The target is 6,7-dimethyl-8-ribityllumazine synthase from Actinomycetota.

Target sequence: MKKPKYESLRVGIVCSRFNEFVVNALLDGAKRGLTKHGVREKNVEVFWVPGAFEIPVMARLMAVSQKYDAIVALGAVIRGETAHFEYVAGPCAEGIMQVQLETLIPIGFGVLTVENVEQAAARSRPDDTNKGFEAAEVALEMVATMRRWK

Starting binder sequence: MSKAELVRESLAVLRAVKREAPESPSLVTDAAFVLANAKLSDGSERWDDAVERWLVALREKFARWRRRKAAQ

In silico complex, binder last:
């Protein structure tokens, strides 16, 4: 039986502290997704930044460091709790996309943009529908896809 | 804990947070999140264990807030 191809992958996870309980739920999901596919716990590093606005710069530092084969970005932006929802959610997504394009390091996108806490809970369930779990799986699939393309 | 117990205890903490710390948006949001998950629980061991952990963490965060307030 072949060993899982992700066993040696190094994955960086960047989490925003804003709405920390939601983001911790997403982090639990992301770790389950990575473990499901054979990524070893010692090869996963987690970094916390104050909010979703800081995720792109941290992701860029991680991507250019050459320490990681993939990155997972986790956060939660809830409209009813920030005066500048549009100025955080959009720039975060655009910044992460730019980092991927500039560095060719895949970044799984698990930053929730929701209207309320109930929606956040529904998207961070402790099961495989968790958006952090899905973001981790997307990141791994993109590593495989890009390696096959090269 | 059962789902009913998790919902009851999570609601009690949310009510206490809203009464004592309405000016702390992070505590209110975290308490609301724990309650939402308690209500959504499918009864599985994974789900109920997660909610119990978050409830413990929420109580600890609230206790730290209370201590800081008492020191002012």

All structures and effects on binding described here are predicted by computation, not measured.

## Variant 1

L58->E scores below the parent sequence. Glutamate on binder helix 3 still touches target F21, but binder K61 loses its salt bridge to target E20, and binder A50 leaves target P126. A charged group is probably a poorer neighbor than leucine for the aromatic ring.

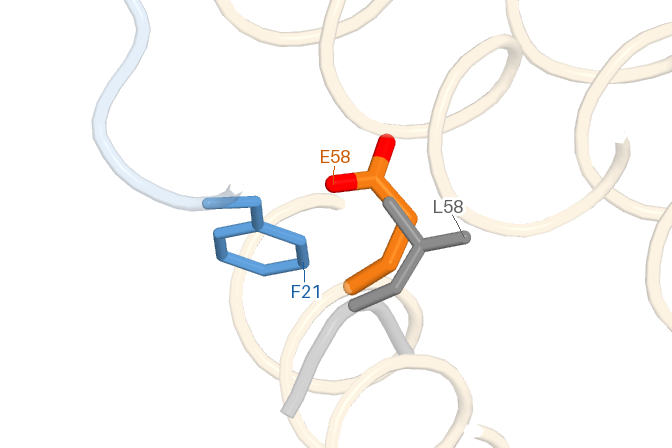
L58->E beside target F21, with the old side chain gray, the new one orange and target residues blue. Throughout, dashed lines are the polar contacts of just the one model drawn; the text goes by what most predictions agree on, which may be fewer bonds.

## Variant 2

Combining D30->E, F33->Y, N37->D and R46->E puts the design behind in the prediction. On helix 2, Y33 hydrogen-bonds to target S124 and reaches A120 but gives up A25 and V117, while E30 remains near the like-charged target E20. E46 forms a salt bridge with target R32. Binder V34, W54 and A57 all lose target F21, which may outweigh the polar gains.

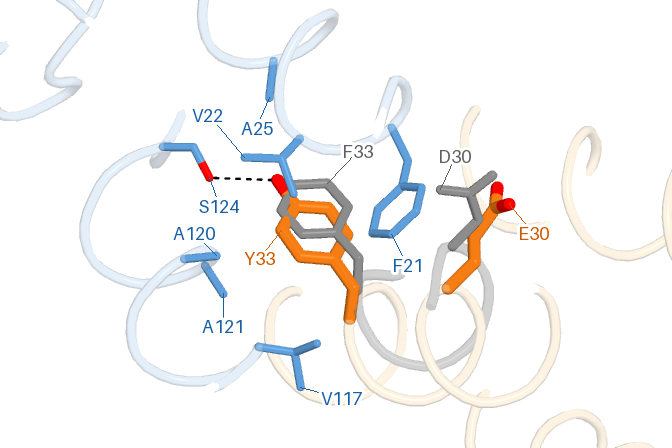
F33->Y and D30->E with target F21, V22, A25, V117 and A121.

## Variant 3

With T29->L, A50->P, A57->N and L58->I, the design scores below the parent sequence. L29 trades threonine's hydrogen bond to target E81 for contact with N19 and I78, and the other mutated positions keep their partners. The lost bond or proline's strain on helix 3 could be responsible.

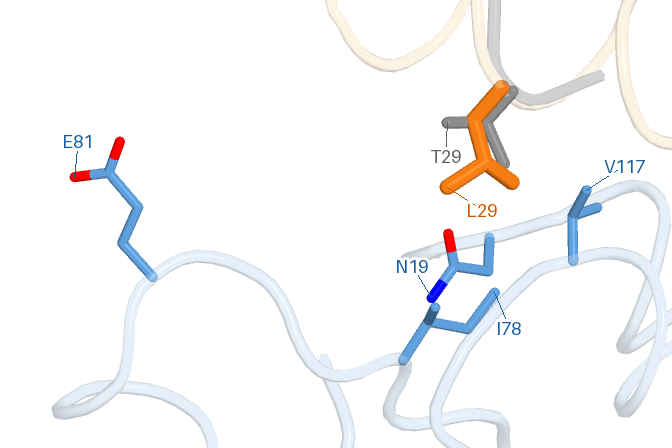
T29->L with target N19, I78, E81 and V117.

## Variant 4

R53->K scores level with the parent sequence. Lysine on helix 3 does not maintain arginine's salt bridge to target D28, suggesting that this pair contributes little.

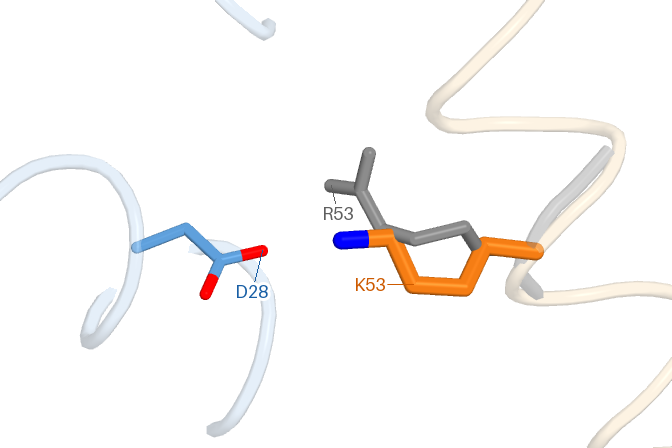
R53->K near target D28.

## Variant 5

A32->R comes out ahead in the prediction and is carried forward. Alanine on helix 2 only grazes target V117, whereas arginine lies against it and forms salt bridges with target E81 and E118. Binder T29 also gains contact with V117. A long, positive side chain appears to suit this hydrophobic spot flanked by acids.

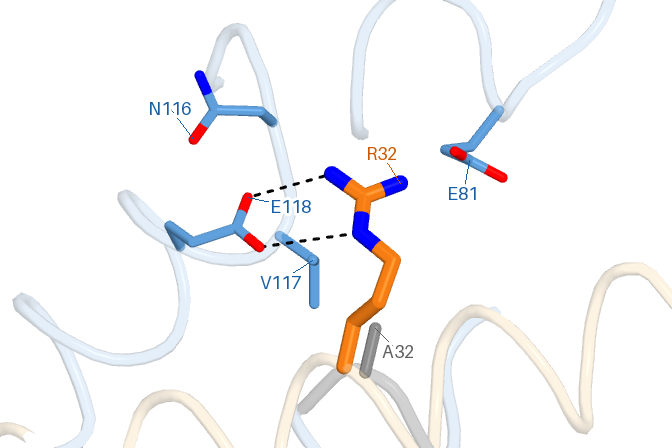
A32->R with target E81, V117 and E118.

## Variant 6

Together, T29->R, L40->F, R46->Q and K61->M score far below the parent sequence. R29 hydrogen-bonds to target N19 and pairs with E81, while binder R32 loses its own bridge to E81, perhaps through competition. M61 exchanges the salt bridge to target E20 for contact with F21. New contacts from F40 to target A122 and from Q46 to the P126 backbone evidently do not compensate.

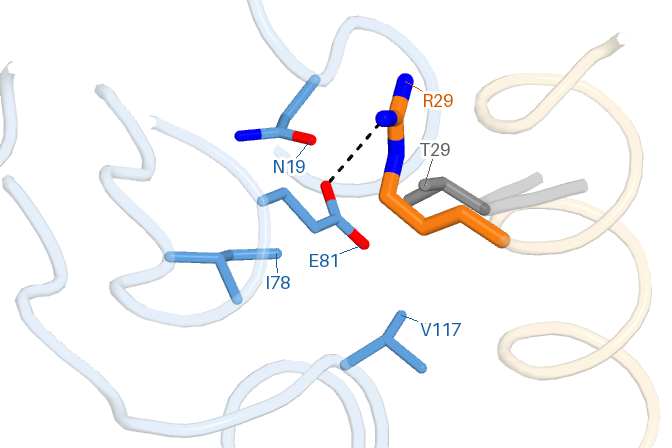
T29->R with target N19, E81 and V117.

## Variant 7

R46->E alone falls behind in the prediction. It removes a positive charge near target R32, but glutamate on helix 3 finds no lasting partner here and gives up arginine's contact with target P126. Binder R32 also loses its bridge to target E81. These losses may exceed any benefit from relieving the repulsion.

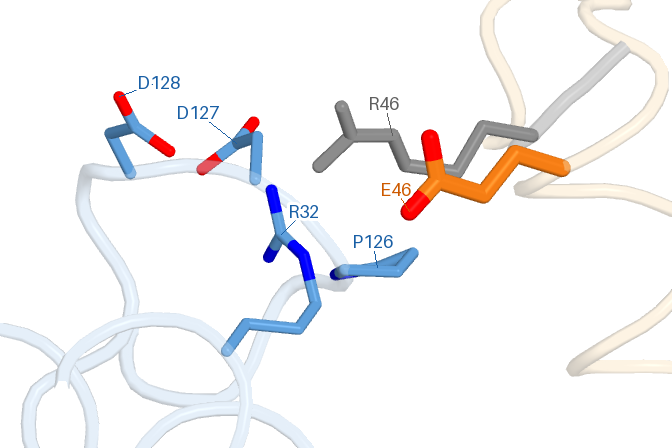
R46->E with target R32, P126, D127 and D128.

## Variant 8

L40->Q leaves the prediction essentially unchanged. Leucine on helix 2 rests against target A121, whereas glutamine only brushes it and its neighbors, and binder F33 loses target A25. Position 40 seems to tolerate a polar side chain.

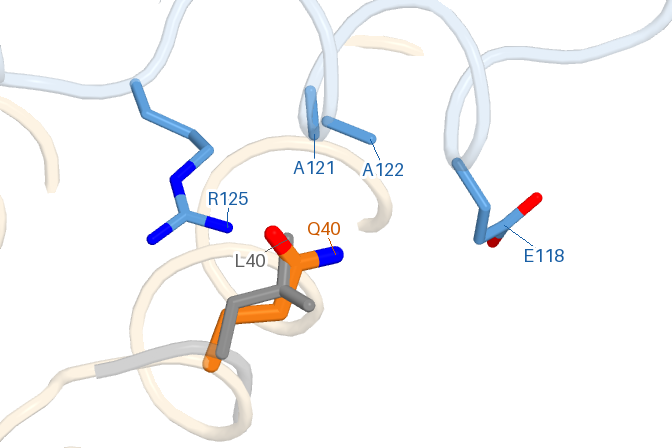
L40->Q with target E118, A121, A122 and R125.

## Variant 9

N37->L scores above the parent sequence and replaces it. Asparagine on helix 2 makes only glancing contact with target A121 and P126, while leucine settles against A121. Covering this small nonpolar residue more closely is the likely gain.

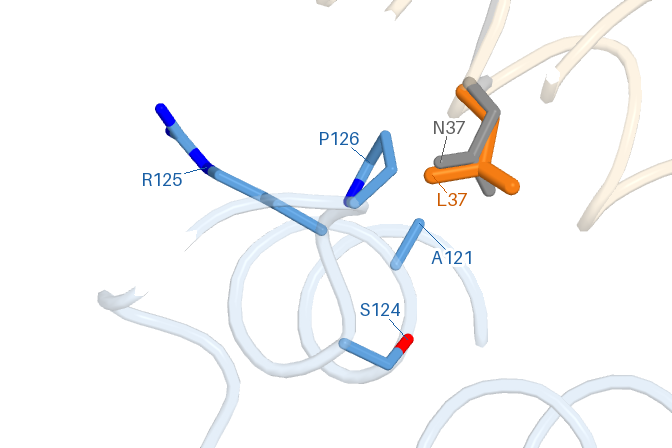
N37->L with target A121, S124, R125 and P126.

## Variant 10

The set R32->N, L37->M, R46->L and K61->P comes out far behind in the prediction. N32 loses the salt bridge to target E118 and most of the contact with V117. P61 loses target E20 and F21 and may distort helix 3, while L46 cannot keep the hydrogen bond to the target P126 backbone. M37 retains target A121. The damage cannot be assigned to one mutation.

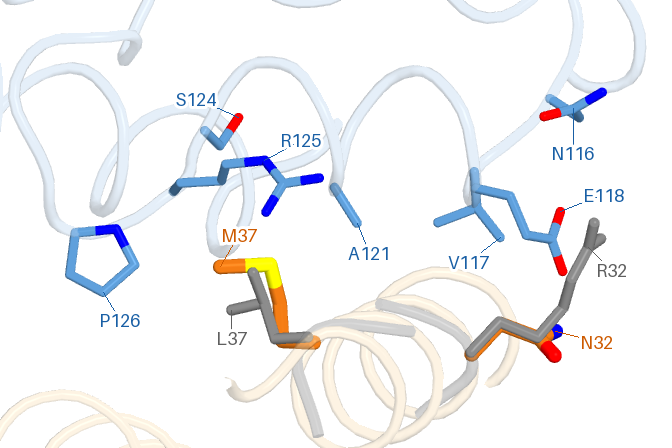
L37->M and R32->N with target V117, E118 and A121.

## Variant 11

Introducing T29->H, D30->Y, L40->W and R46->W leaves the design far below the parent sequence. H29 hydrogen-bonds to target E81, and the like-charge pairings at binder positions 30 and 46 disappear. However, W40 shifts from target A121 toward R125, binder V34 and W54 lose target F21, and binder A36 loses target E118. The bulky rings may keep the helices from seating closely.

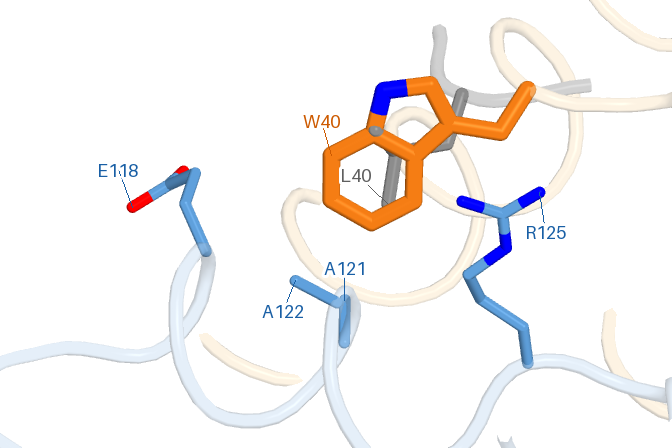
L40->W with target E118, A121, A122 and R125.

## Variant 12

F33->M, L40->I, W47->F and L58->A together score below the parent sequence. M33 keeps target V22 and A121 but loses F21, A25 and V117. I40 exchanges its nonpolar contacts for a backbone hydrogen bond to target R125, while F47 and A58 keep their partners. Losing phenylalanine's broad coverage is a plausible cause, though it is not tested alone.

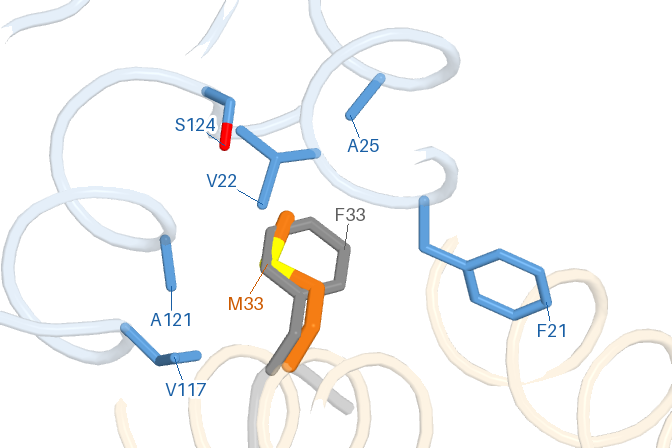
F33->M with target F21, V22, A25, V117 and A121.

## Variant 13

With L14->Y, P25->R, L37->Q and W54->M, the design comes out ahead in the prediction, and all are carried forward. R25 on helix 2 makes a salt bridge to target E81, where proline had no partner. Q37 keeps contact with target A121 and adds hydrogen bonds to its backbone and to the backbone and side chain of S124. M54 largely gives up tryptophan's contacts with target F21, N24 and A25, and position 14 on helix 1 remains off the interface. The new polar links may explain the gain, but no mutation is isolated.

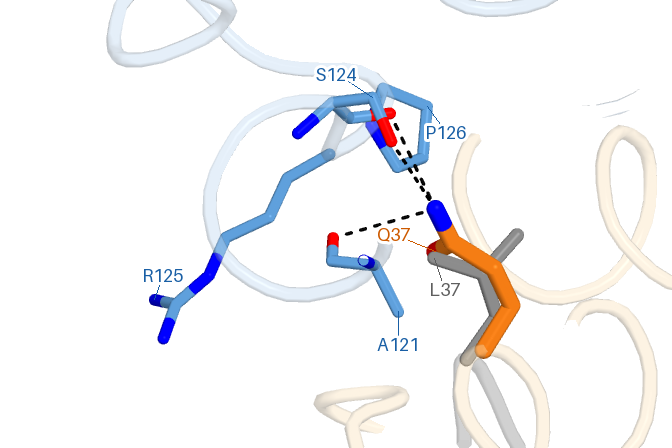
L37->Q with target A121, S124, R125 and P126.

## Variant 14

The combination R32->L, A36->V, W47->Q and A57->R scores on a par with the parent sequence, which is retained. L32 keeps target V117 but loses the bridge to E118. V36 adds target A121, R57 adds N24, and Q47 hydrogen-bonds to R125 and D127 while still touching P126. Gains and losses may cancel.

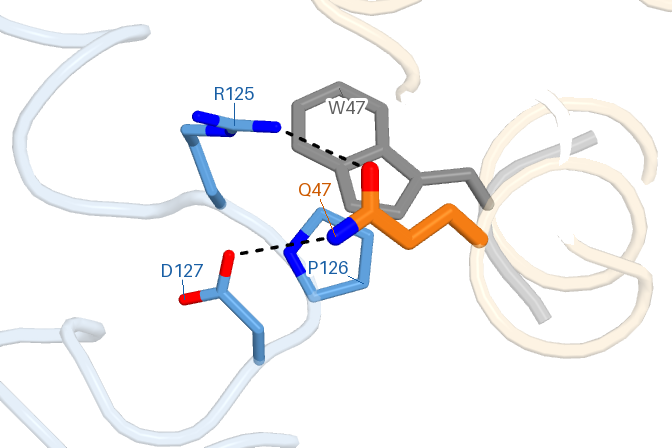
W47->Q with target R125, P126 and D127.

## Variant 15

D30->S, A36->F, Q37->D and R46->K put the design far behind in the prediction. The shorter D37 loses glutamine's hydrogen bonds to target A121 and S124, probably in part because a carboxylate cannot donate to backbone carbonyls. F36 adds bulk against target V117 and E118. S30 removes the like charge near target E20, while K46 keeps the one near target R32. The individual effects are unresolved.

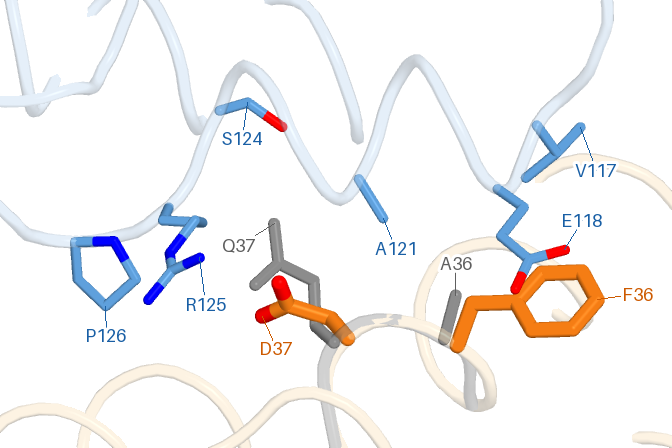
Q37->D and A36->F with target V117, E118, A121 and S124.

## Variant 16

Q37->K scores about the same as the parent sequence and is not adopted. Lysine loses the hydrogen bond to the target A121 backbone but still lies against that residue and bonds to S124. A long side chain ending in a donor seems to serve much as glutamine does.

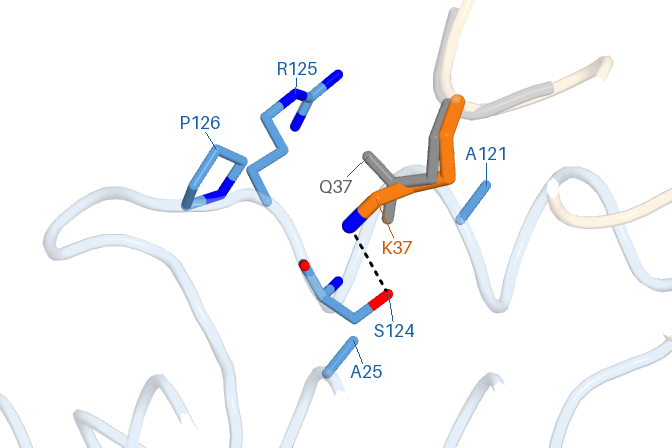
Q37->K with target A121, S124, R125 and P126.

## Final design and target preferences

Variant 13 is the best design overall, carrying L14->Y, P25->R, A32->R, N37->Q and W54->M relative to the start. It scores far above the starting binder, and its interface is predicted with confidence.

Final binder sequence: MSKAELVRESLAVYRAVKREAPESRSLVTDARFVLAQAKLSDGSERWDDAVERMLVALREKFARWRRRKAAQ

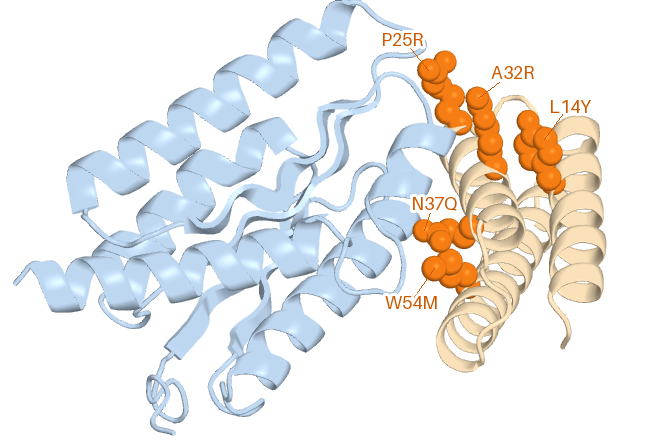
The final complex, with the target pale blue, the binder pale orange and side chains that differ from the start as orange spheres.

The predictions favor a nonpolar core on binder helices 2 and 3. Binder F33 spans target F21, V22, A25, V117 and A121, while binder V34, A57 and L58 surround target F21. Designs replacing F33 fall behind, although only alongside other mutations. Binder W47 and A50 cover target P126.

Around this core, the predictions favor positive side chains facing the target's acids: binder R32 by E118 and, less directly supported, R25 by E81 and K61 by E20. Binder position 37 does best with a side chain that reaches target A121, with glutamine or lysine also bonding to S124. Positions 40 and 53 each tolerate a polar substitution.

The predictions disfavor glutamate at binder positions 46 and 58. Prolines in helix 3, aspartate at 37 and large rings at 30, 36 or 40 appear only in multiple mutants that fall behind, so the case against them is weaker. No variant replacing binder D30 or R46 comes out ahead, despite the like charges facing them on the target.